# Refining a minibinder against a DUF3850 domain-containing protein

The target, a DUF3850 domain-containing protein or one domain of it: MSTHKLKILPEYYQAAASGNKPFEIRKNDRDYKLGDKLELQEWDGVNYTGKEIHVYVTYILKGGLYGLDKAYCILGTRIIEVIKNEPSKITE

The starting minibinder, 85 residues long: ESLLAILRRLADLARRAETDPEAERRFIALFRRLVKSKYVKQFIRVGRGGADPDEPFSPEEREESLISEAAWAAMLRLHQRGALQ

Structure prediction before any mutation:
Amino acid sequence: MSTHKLKILPEYYQAAASGNKPFEIRKNDRDYKLGDKLELQEWDGVNYTGKEIHVYVTYILKGGLYGLDKAYCILGTRIIEVIKNEPSKITE
Amino acid sequence: ESLLAILRRLADLARRAETDPEAERRFIALFRRLVKSKYVKQFIRVGRGGADPDEPFSPEEREESLISEAAWAAMLRLHQRGALQ
Repeated sequence: MSTHKLKILPEYYQAAASGNKPFEIRKNDRDYKLGDKLELQEWDGVNYTGKEIHVYVTYILKGGLYGLDKAYCILGTRIIEVIKNEPSKITE
Repeated sequence: ESLLAILRRLADLARRAETDPEAERRFIALFRRLVKSKYVKQFIRVGRGGADPDEPFSPEEREESLISEAAWAAMLRLHQRGALQ
């Protein structure tokens, strides 16, 4: 089992954390395997925000189907943990 | 007909396909047409939402990307069941 650290933009972090995006389309350049962990680290274009979503790979569709280039793959994912980095907020 | 319009139709069909076999058949037919169309490369690009933060999407591409998520999720489910083969 390997762990892969990947950037994710905030709107896609929100979709993945809510369960509406249970997949990742990525270059197949990291030898992804079933059961690998993805640490999707929210990055706003300038800074890492501290928010992460950790998922494991449940399915791998290799490129070459449905118009997807062979250099890419689609990873089916399942949430392990949602890590929120919430700056200080007003107290109740 | 624009890619965004096609994606909205796919998203609607994807939601209905969970309980309606006719919607599923229509999803499959439209998806197969999309991946054989001139839009296939843009469809793939917008599905890669968080894949390359160095190539940011325009506002229009961001909307396409978010709407496309339902289509991609449905495609994976159907592929795993053998319905697309």

The site centres on target strand residues F23, I25, Y59, L61, Y72 and I74, flanked by a helix carrying E11 and Y12 and a loop carrying Y66, G67 and L68. The binder meets it mainly through helices 3 and 4. Every structure and outcome here is a model's prediction, unverified by measurement. Each mutant is made from, and compared with, the best design so far, called the incumbent.

## 1. W72I

Binder W72, on helix 4, rests against target F23, I25 and I74. The predicted binding call for W72I is a gain, and the mutant becomes the incumbent. Isoleucine keeps only the F23 contact, so the contacts do not explain the improvement. A smaller hydrophobic side chain may let the helix seat more comfortably.

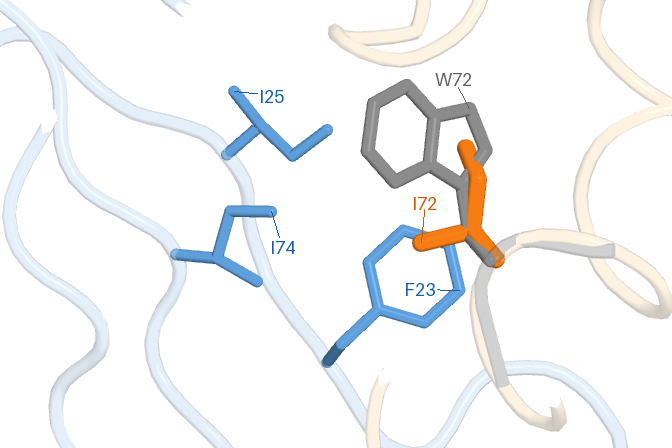
W72I beside target F23, I25 and I74, with the old side chain gray, the new one orange and target residues blue. Dashes in these pictures mark polar contacts in a single prediction; the text goes by what most predictions agree on, which may be fewer bonds.

## 2. R62L and I72T

On helix 4, R62 forms a salt bridge with target E11, and I72 touches target F23. This mutant is predicted to bind far more loosely than the incumbent. The model cannot place it reliably. Removing the charge pair, or setting a hydroxyl against an aromatic ring, could be responsible.

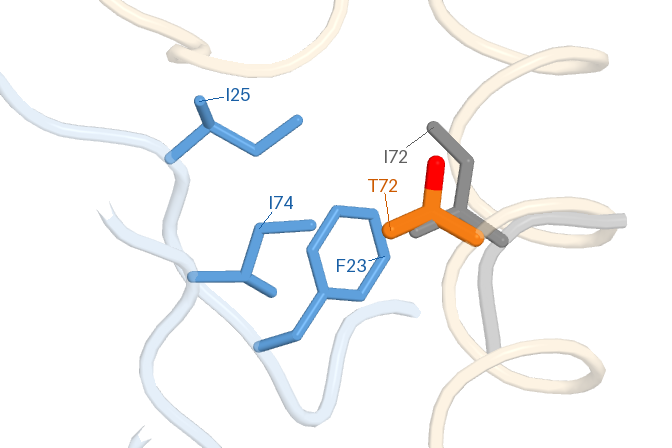
I72T with target F23, I25 and I74.

## 3. R48M, E69K and H79Y

R48, on helix 3, touches target I25 and hydrogen-bonds to target Y72. On helix 4, E69 meets target K21 and F23, while H79 touches target L61 and hydrogen-bonds to Y59 and Y66. If these replacements go ahead, the incumbent is expected to remain much the better binder. No dependable pose emerges. Lost hydrogen bonds, crowding by tyrosine and repulsion between lysines are all plausible causes.

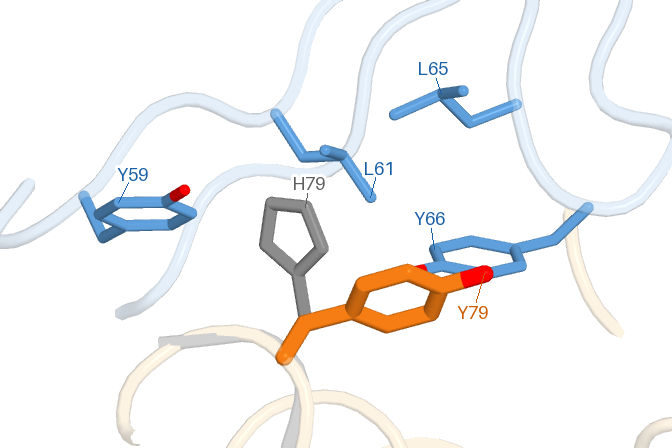
H79Y laid onto the earlier pose, with target Y59, L61, L65 and Y66.

## 4. V40Q and R48M

On helix 3, V40 grazes target Y66 and G67, while R48 touches target I25 and hydrogen-bonds to target Y72. The computed binding call is a large loss. Q40 gains a hydrogen bond to the G67 backbone, but binder I44 loses contact with that glycine. M48 keeps the packing without the hydrogen bond. The new polar contact apparently cannot offset these losses.

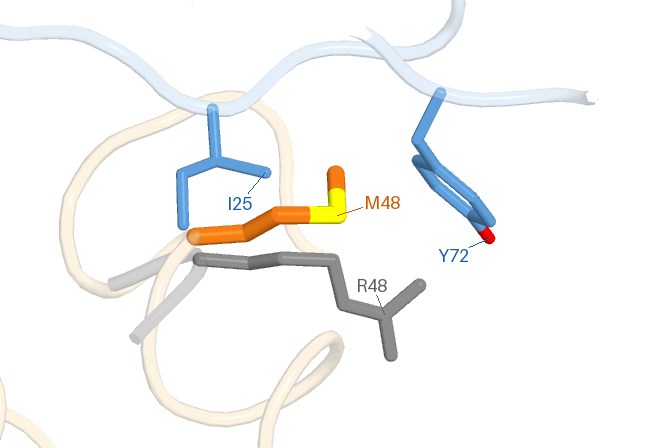
R48M with target I25 and Y72.

## 5. V40R, A73V and M75L

V40 skims target Y66 and G67. On helix 4, A73 sits against target P22, and M75 against target L61 and Y66. Binding is predicted to be far looser than the incumbent's. The bound arrangement is uncertain, but a long arginine or newly branched side chains may fit poorly in close quarters.

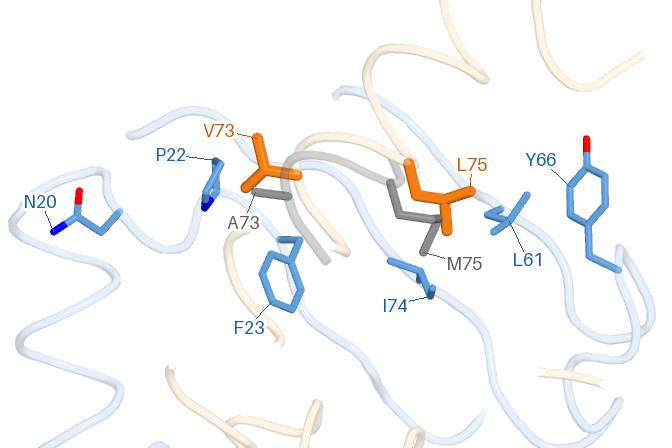
M75L and A73V with target P22, F23, L61 and Y66.

## 6. F31D and L66R

F31, on helix 2, contacts target Y66, while binder L66, on helix 4, lies against target E11 and Y12. With these replacements, the mutant is expected to fall far behind the incumbent. It finds no convincing pose. Both put charge where hydrophobic packing was, which may cost more than any attraction to E11 returns.

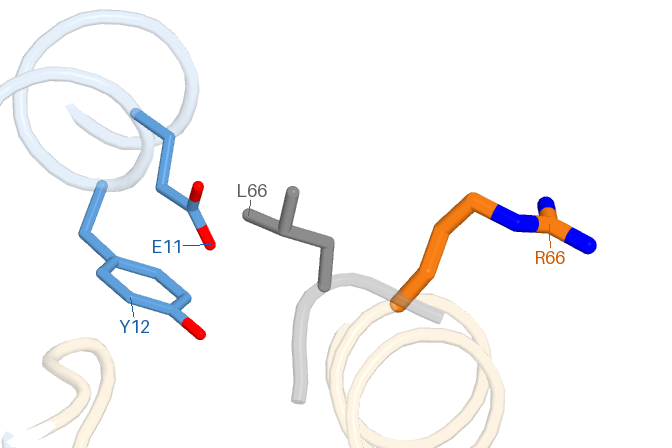
L66R with target E11 and Y12.

## 7. R62F and I72L

Binder R62 pairs with target E11, and I72 touches target F23. The predicted call is a large loss in binding. The pose shifts: F62 meets target Y12, L72 reaches target F23 and I25, and binder V46 meets target Y72. The salt bridge disappears, binder I44 leaves target G67, and R48 loses its I25 contact and Y72 hydrogen bond. The added packing seems a poor trade.

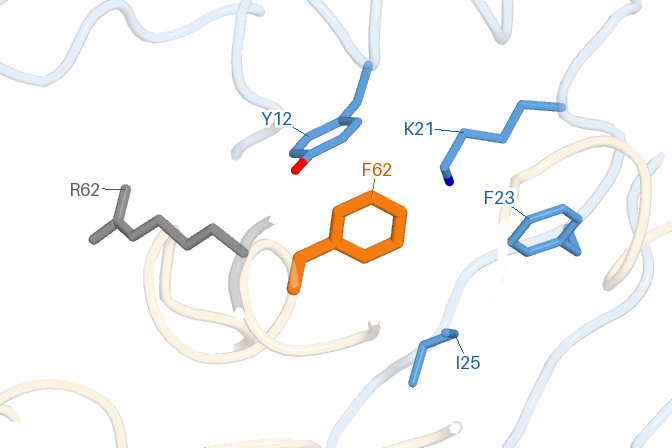
R62F with target Y12, K21, F23 and I25, the old binder laid onto the new pose.

## 8. F31I, P53N and E69A

Binder F31 touches target Y66, loop residue P53 touches target W43, and E69 meets target K21 and F23. Predicted binding is about on par with the incumbent, which stays. I31 and N53 make no lasting contact, while A69 keeps the glutamate's partners. Either the lost contacts matter little, or removing the charge compensates for them.

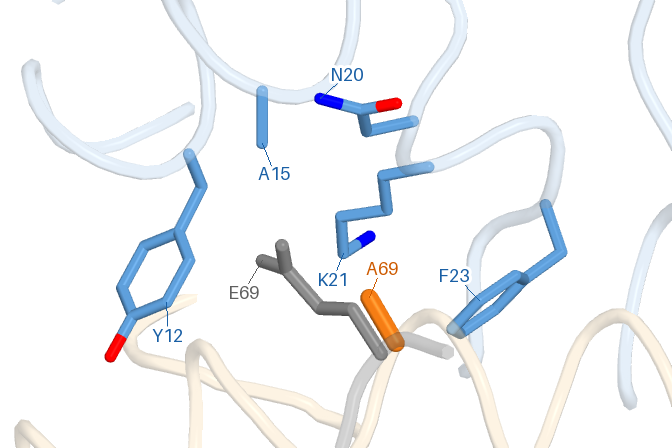
E69A with target Y12, A15, N20, K21 and F23.

## 9. S65Q and L76I

On helix 4, S65 hydrogen-bonds to target Y12, and L76 nestles among target F23, L61 and I74. If these replacements go ahead, the incumbent is predicted to be the better binder by far. The mutant has no reliable placement. Glutamine may be too long for serine's role, or isoleucine may branch too near the backbone to fill leucine's space.

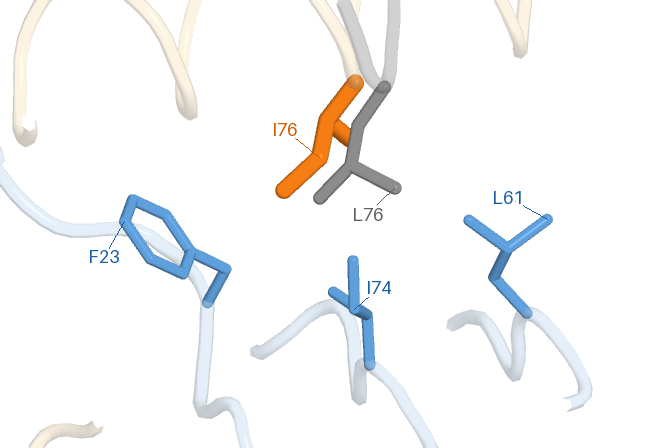
L76I with target F23, L61 and I74.

## 10. I44V and G50Q

On helix 3, I44 contacts target G67 and L68, while G50 brushes target L9 and Y12. The modelled binding call is a gain, and both replacements carry forward. V44 keeps the same partners, and Q50 only grazes Y12. The contacts offer no clear explanation, although glutamine generally supports a helix better than glycine.

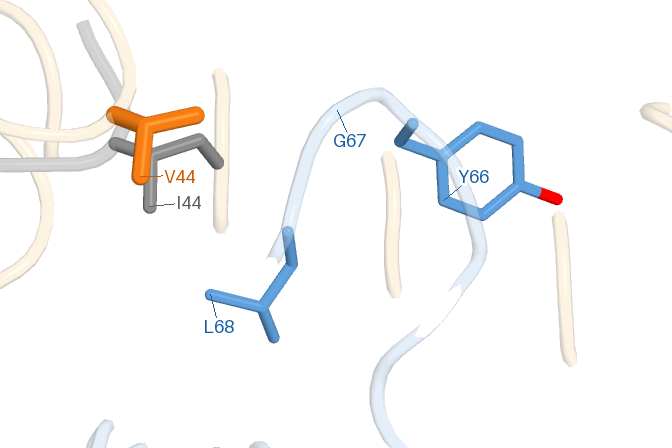
I44V with target Y66, G67 and L68.

## 11. A73V, Q80T and L84D

On helix 4, A73 meets target P22 and Q80 meets target Y59. L84, in the binder's tail, touches target Y66. The mutant is predicted to bind far more weakly than the incumbent. Its pose is unresolved. Valine and threonine both suit helices less well, and aspartate brings charge to a hydrophobic contact, so any could contribute.

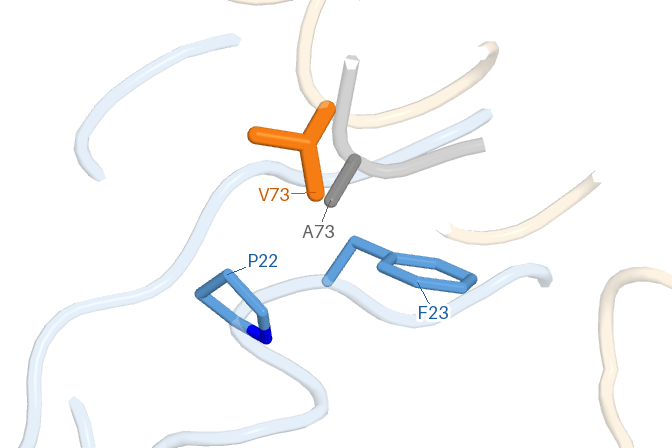
A73V with target P22 and F23.

## 12. E69I and Q80R

Binder E69 lies against target K21 and F23, and Q80 against target Y59. With these replacements, the incumbent is expected to be outperformed, so both are kept. The new residues retain those partners, and binder I72 now reaches target I25. Isoleucine plausibly suits the F23 ring and the hydrocarbon stem of K21, while arginine can lie along a tyrosine face. Neither earns the credit alone.

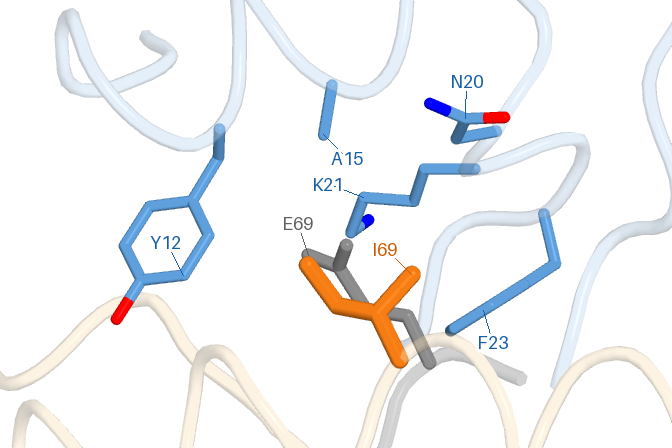
E69I with target Y12, A15, N20, K21 and F23.

## 13. R48F, I72A and R80N

R48 touches target I25 and hydrogen-bonds to target Y72, binder I72 contacts target F23 and I25, and R80 meets target Y59. The predicted binding call is a loss.

F48 turns to target F23, I25 and I74, A72 retains only F23, and N80 stays on Y59. Binder Q50 gains target L9 and Y12, and A51 gains I25. However, binder I69 leaves F23, and the hydrogen bonds from binder G49 to Y12 and H79 to Y59 vanish. Phenylalanine may fill the space alanine vacates at the expense of the surrounding fit.

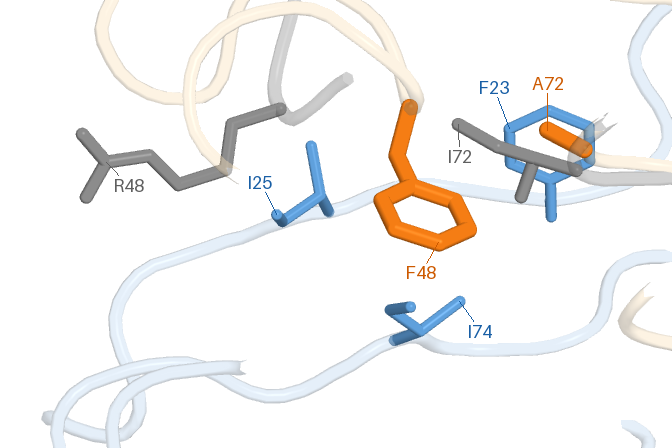
R48F and I72A with target F23, I25 and I74, the old binder laid onto the new pose.

## 14. G47A, A51G and P56E

On helix 3, G47 grazes target I25, while A51 and loop residue P56 have no persistent target contact. The mutant is predicted to bind more tightly and becomes the incumbent.

A47 still only grazes I25 and E56 has no steady partner, but the G51 backbone hydrogen-bonds to target R26. Binder Q50 settles against target Y12 and K21, and P53 against target K7, while R48 leaves I25 and G49 loses its backbone bond to Y12. Moving the glycine may let the helix end adjust to the target.

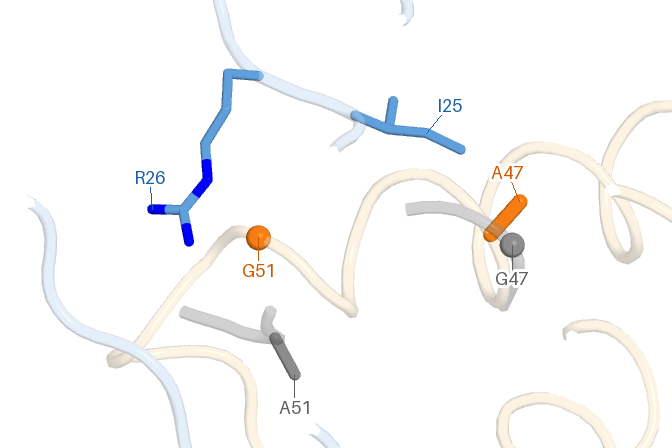
A51G and G47A with target I25 and R26, the old binder laid onto the new pose.

## 15. I69L

Binder I69 rests on target K21 and F23. If I69L goes ahead, the incumbent is expected to remain the better binder. Leucine keeps the same partners, and binder P53 even gains target W43, so the contacts leave the loss unexplained. Because these side chains are isomers, shape is the likely difference.

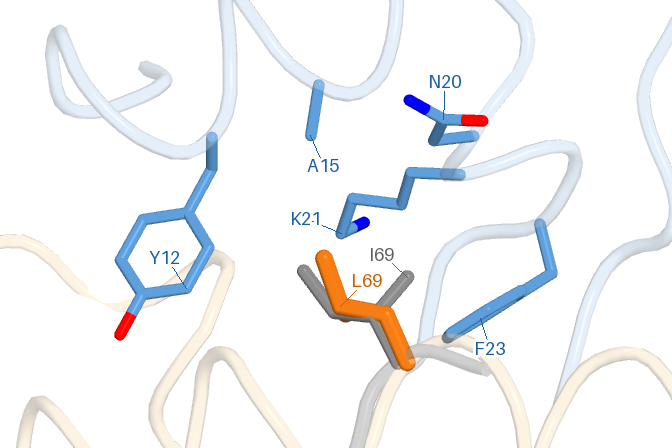
I69L with target Y12, A15, N20, K21 and F23.

## 16. F31D and A73G

Binder F31 touches target Y66, and A73 fits against target P22 and F23. The computed binding call is a large loss. No trustworthy pose results. Aspartate puts charge in a hydrophobic position, while glycine removes a packing methyl group and may loosen helix 4. Either could be the cause.

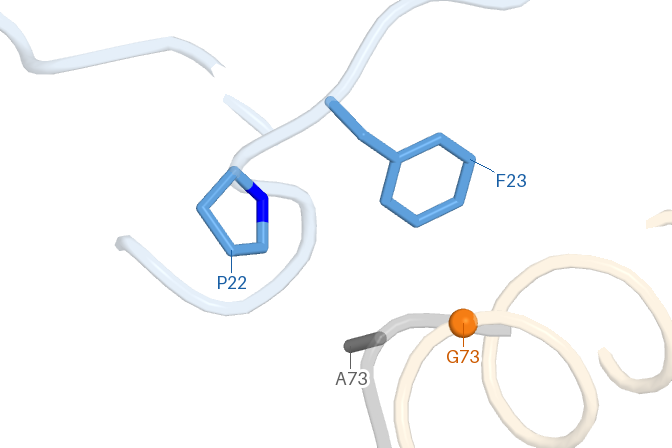
A73G laid onto the earlier pose, with target P22 and F23.

## 17. L84S

L84, in the binder's tail, leans on target Y66. The mutant is predicted to bind far more loosely than the incumbent. Serine holds no steady contact. Binder M75 also loses target Y66, while L76 and H79 lose target L61. This lone replacement suggests that the leucine secures the whole end of helix 4.

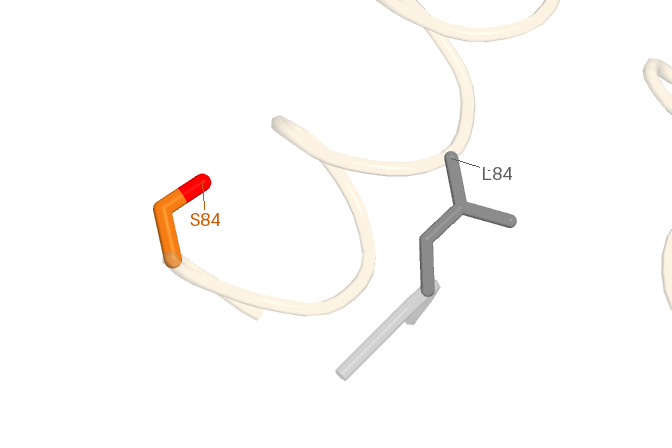
L84S with the old binder laid onto the new pose and no target residue near enough to draw.

## 18. V35S and R48M

V35, on helix 2, contacts target Y66, and R48 now lies against target L68 and Y72. With these replacements, the mutant is expected to bind less well than the incumbent. M48 keeps the arginine's partners, but S35 lets go of Y66 and binder L76 loses target I74. Reduced hydrophobic packing is a plausible cause, though neither replacement is isolated.

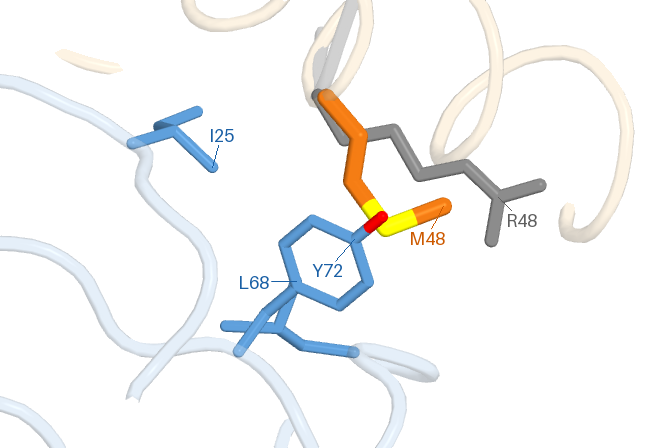
R48M with target I25, L68 and Y72.

## 19. Q50W and M75I

Binder Q50 touches target Y12 and K21, and M75 touches target Y66. The predicted binding call is a loss. W50 switches to target L9, I75 keeps Y66, and R48 regains target I25. Meanwhile, binder G51, P53 and L76 lose their contacts with target R26, K7 and L61, respectively. The bulky indole may displace the end of helix 3, though I75 could also contribute.

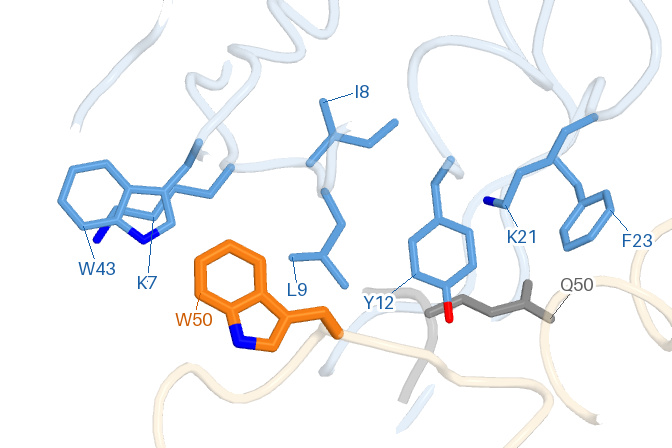
Q50W with target K7, L9, Y12, K21 and W43.

## What this target wants from a binder

The best design is mutant 14: ESLLAILRRLADLARRAETDPEAERRFIALFRRLVKSKYVKQFVRVARGQGDPDEEFSPEEREESLISIAAIAAMLRLHRRGALQ

It carries I44V, G47A, G50Q, A51G, P56E, E69I, W72I and Q80R, and is predicted to bind far better than the starting design.

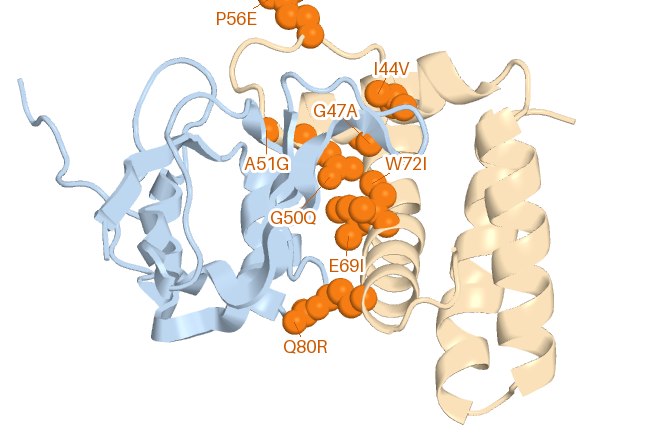
The final complex, with the target pale blue, the binder pale orange and side chains that differ from the start as orange spheres.

The predictions favor a closely fitted hydrophobic face on helix 4, covering target K21, P22, F23, L61 and I74. Isoleucine is preferred to leucine at binder position 69 and to tryptophan at 72, alongside a small alanine at 73 and leucine at 76. Around target Y66, they favor hydrophobic side chains at binder positions 31, 35, 75 and 84, with the clearest evidence for L84.

At the edges, the favored design keeps hydrogen bonds from binder S65 to target Y12, from H79 to target Y59 and Y66, and from the G51 backbone to target R26. Binder V44 and L66 add hydrophobic packing, and the long polar side chains of R48, Q50 and R80 lie against target tyrosines.

The predictions discourage polar replacements around target Y66, large aromatics at binder positions 48, 50 and 72, resizing A73, and trading R62 for a hydrophobic residue. Most of these cautions come from combined replacements, so they are less certain than the preferences for I69, I72 and L84.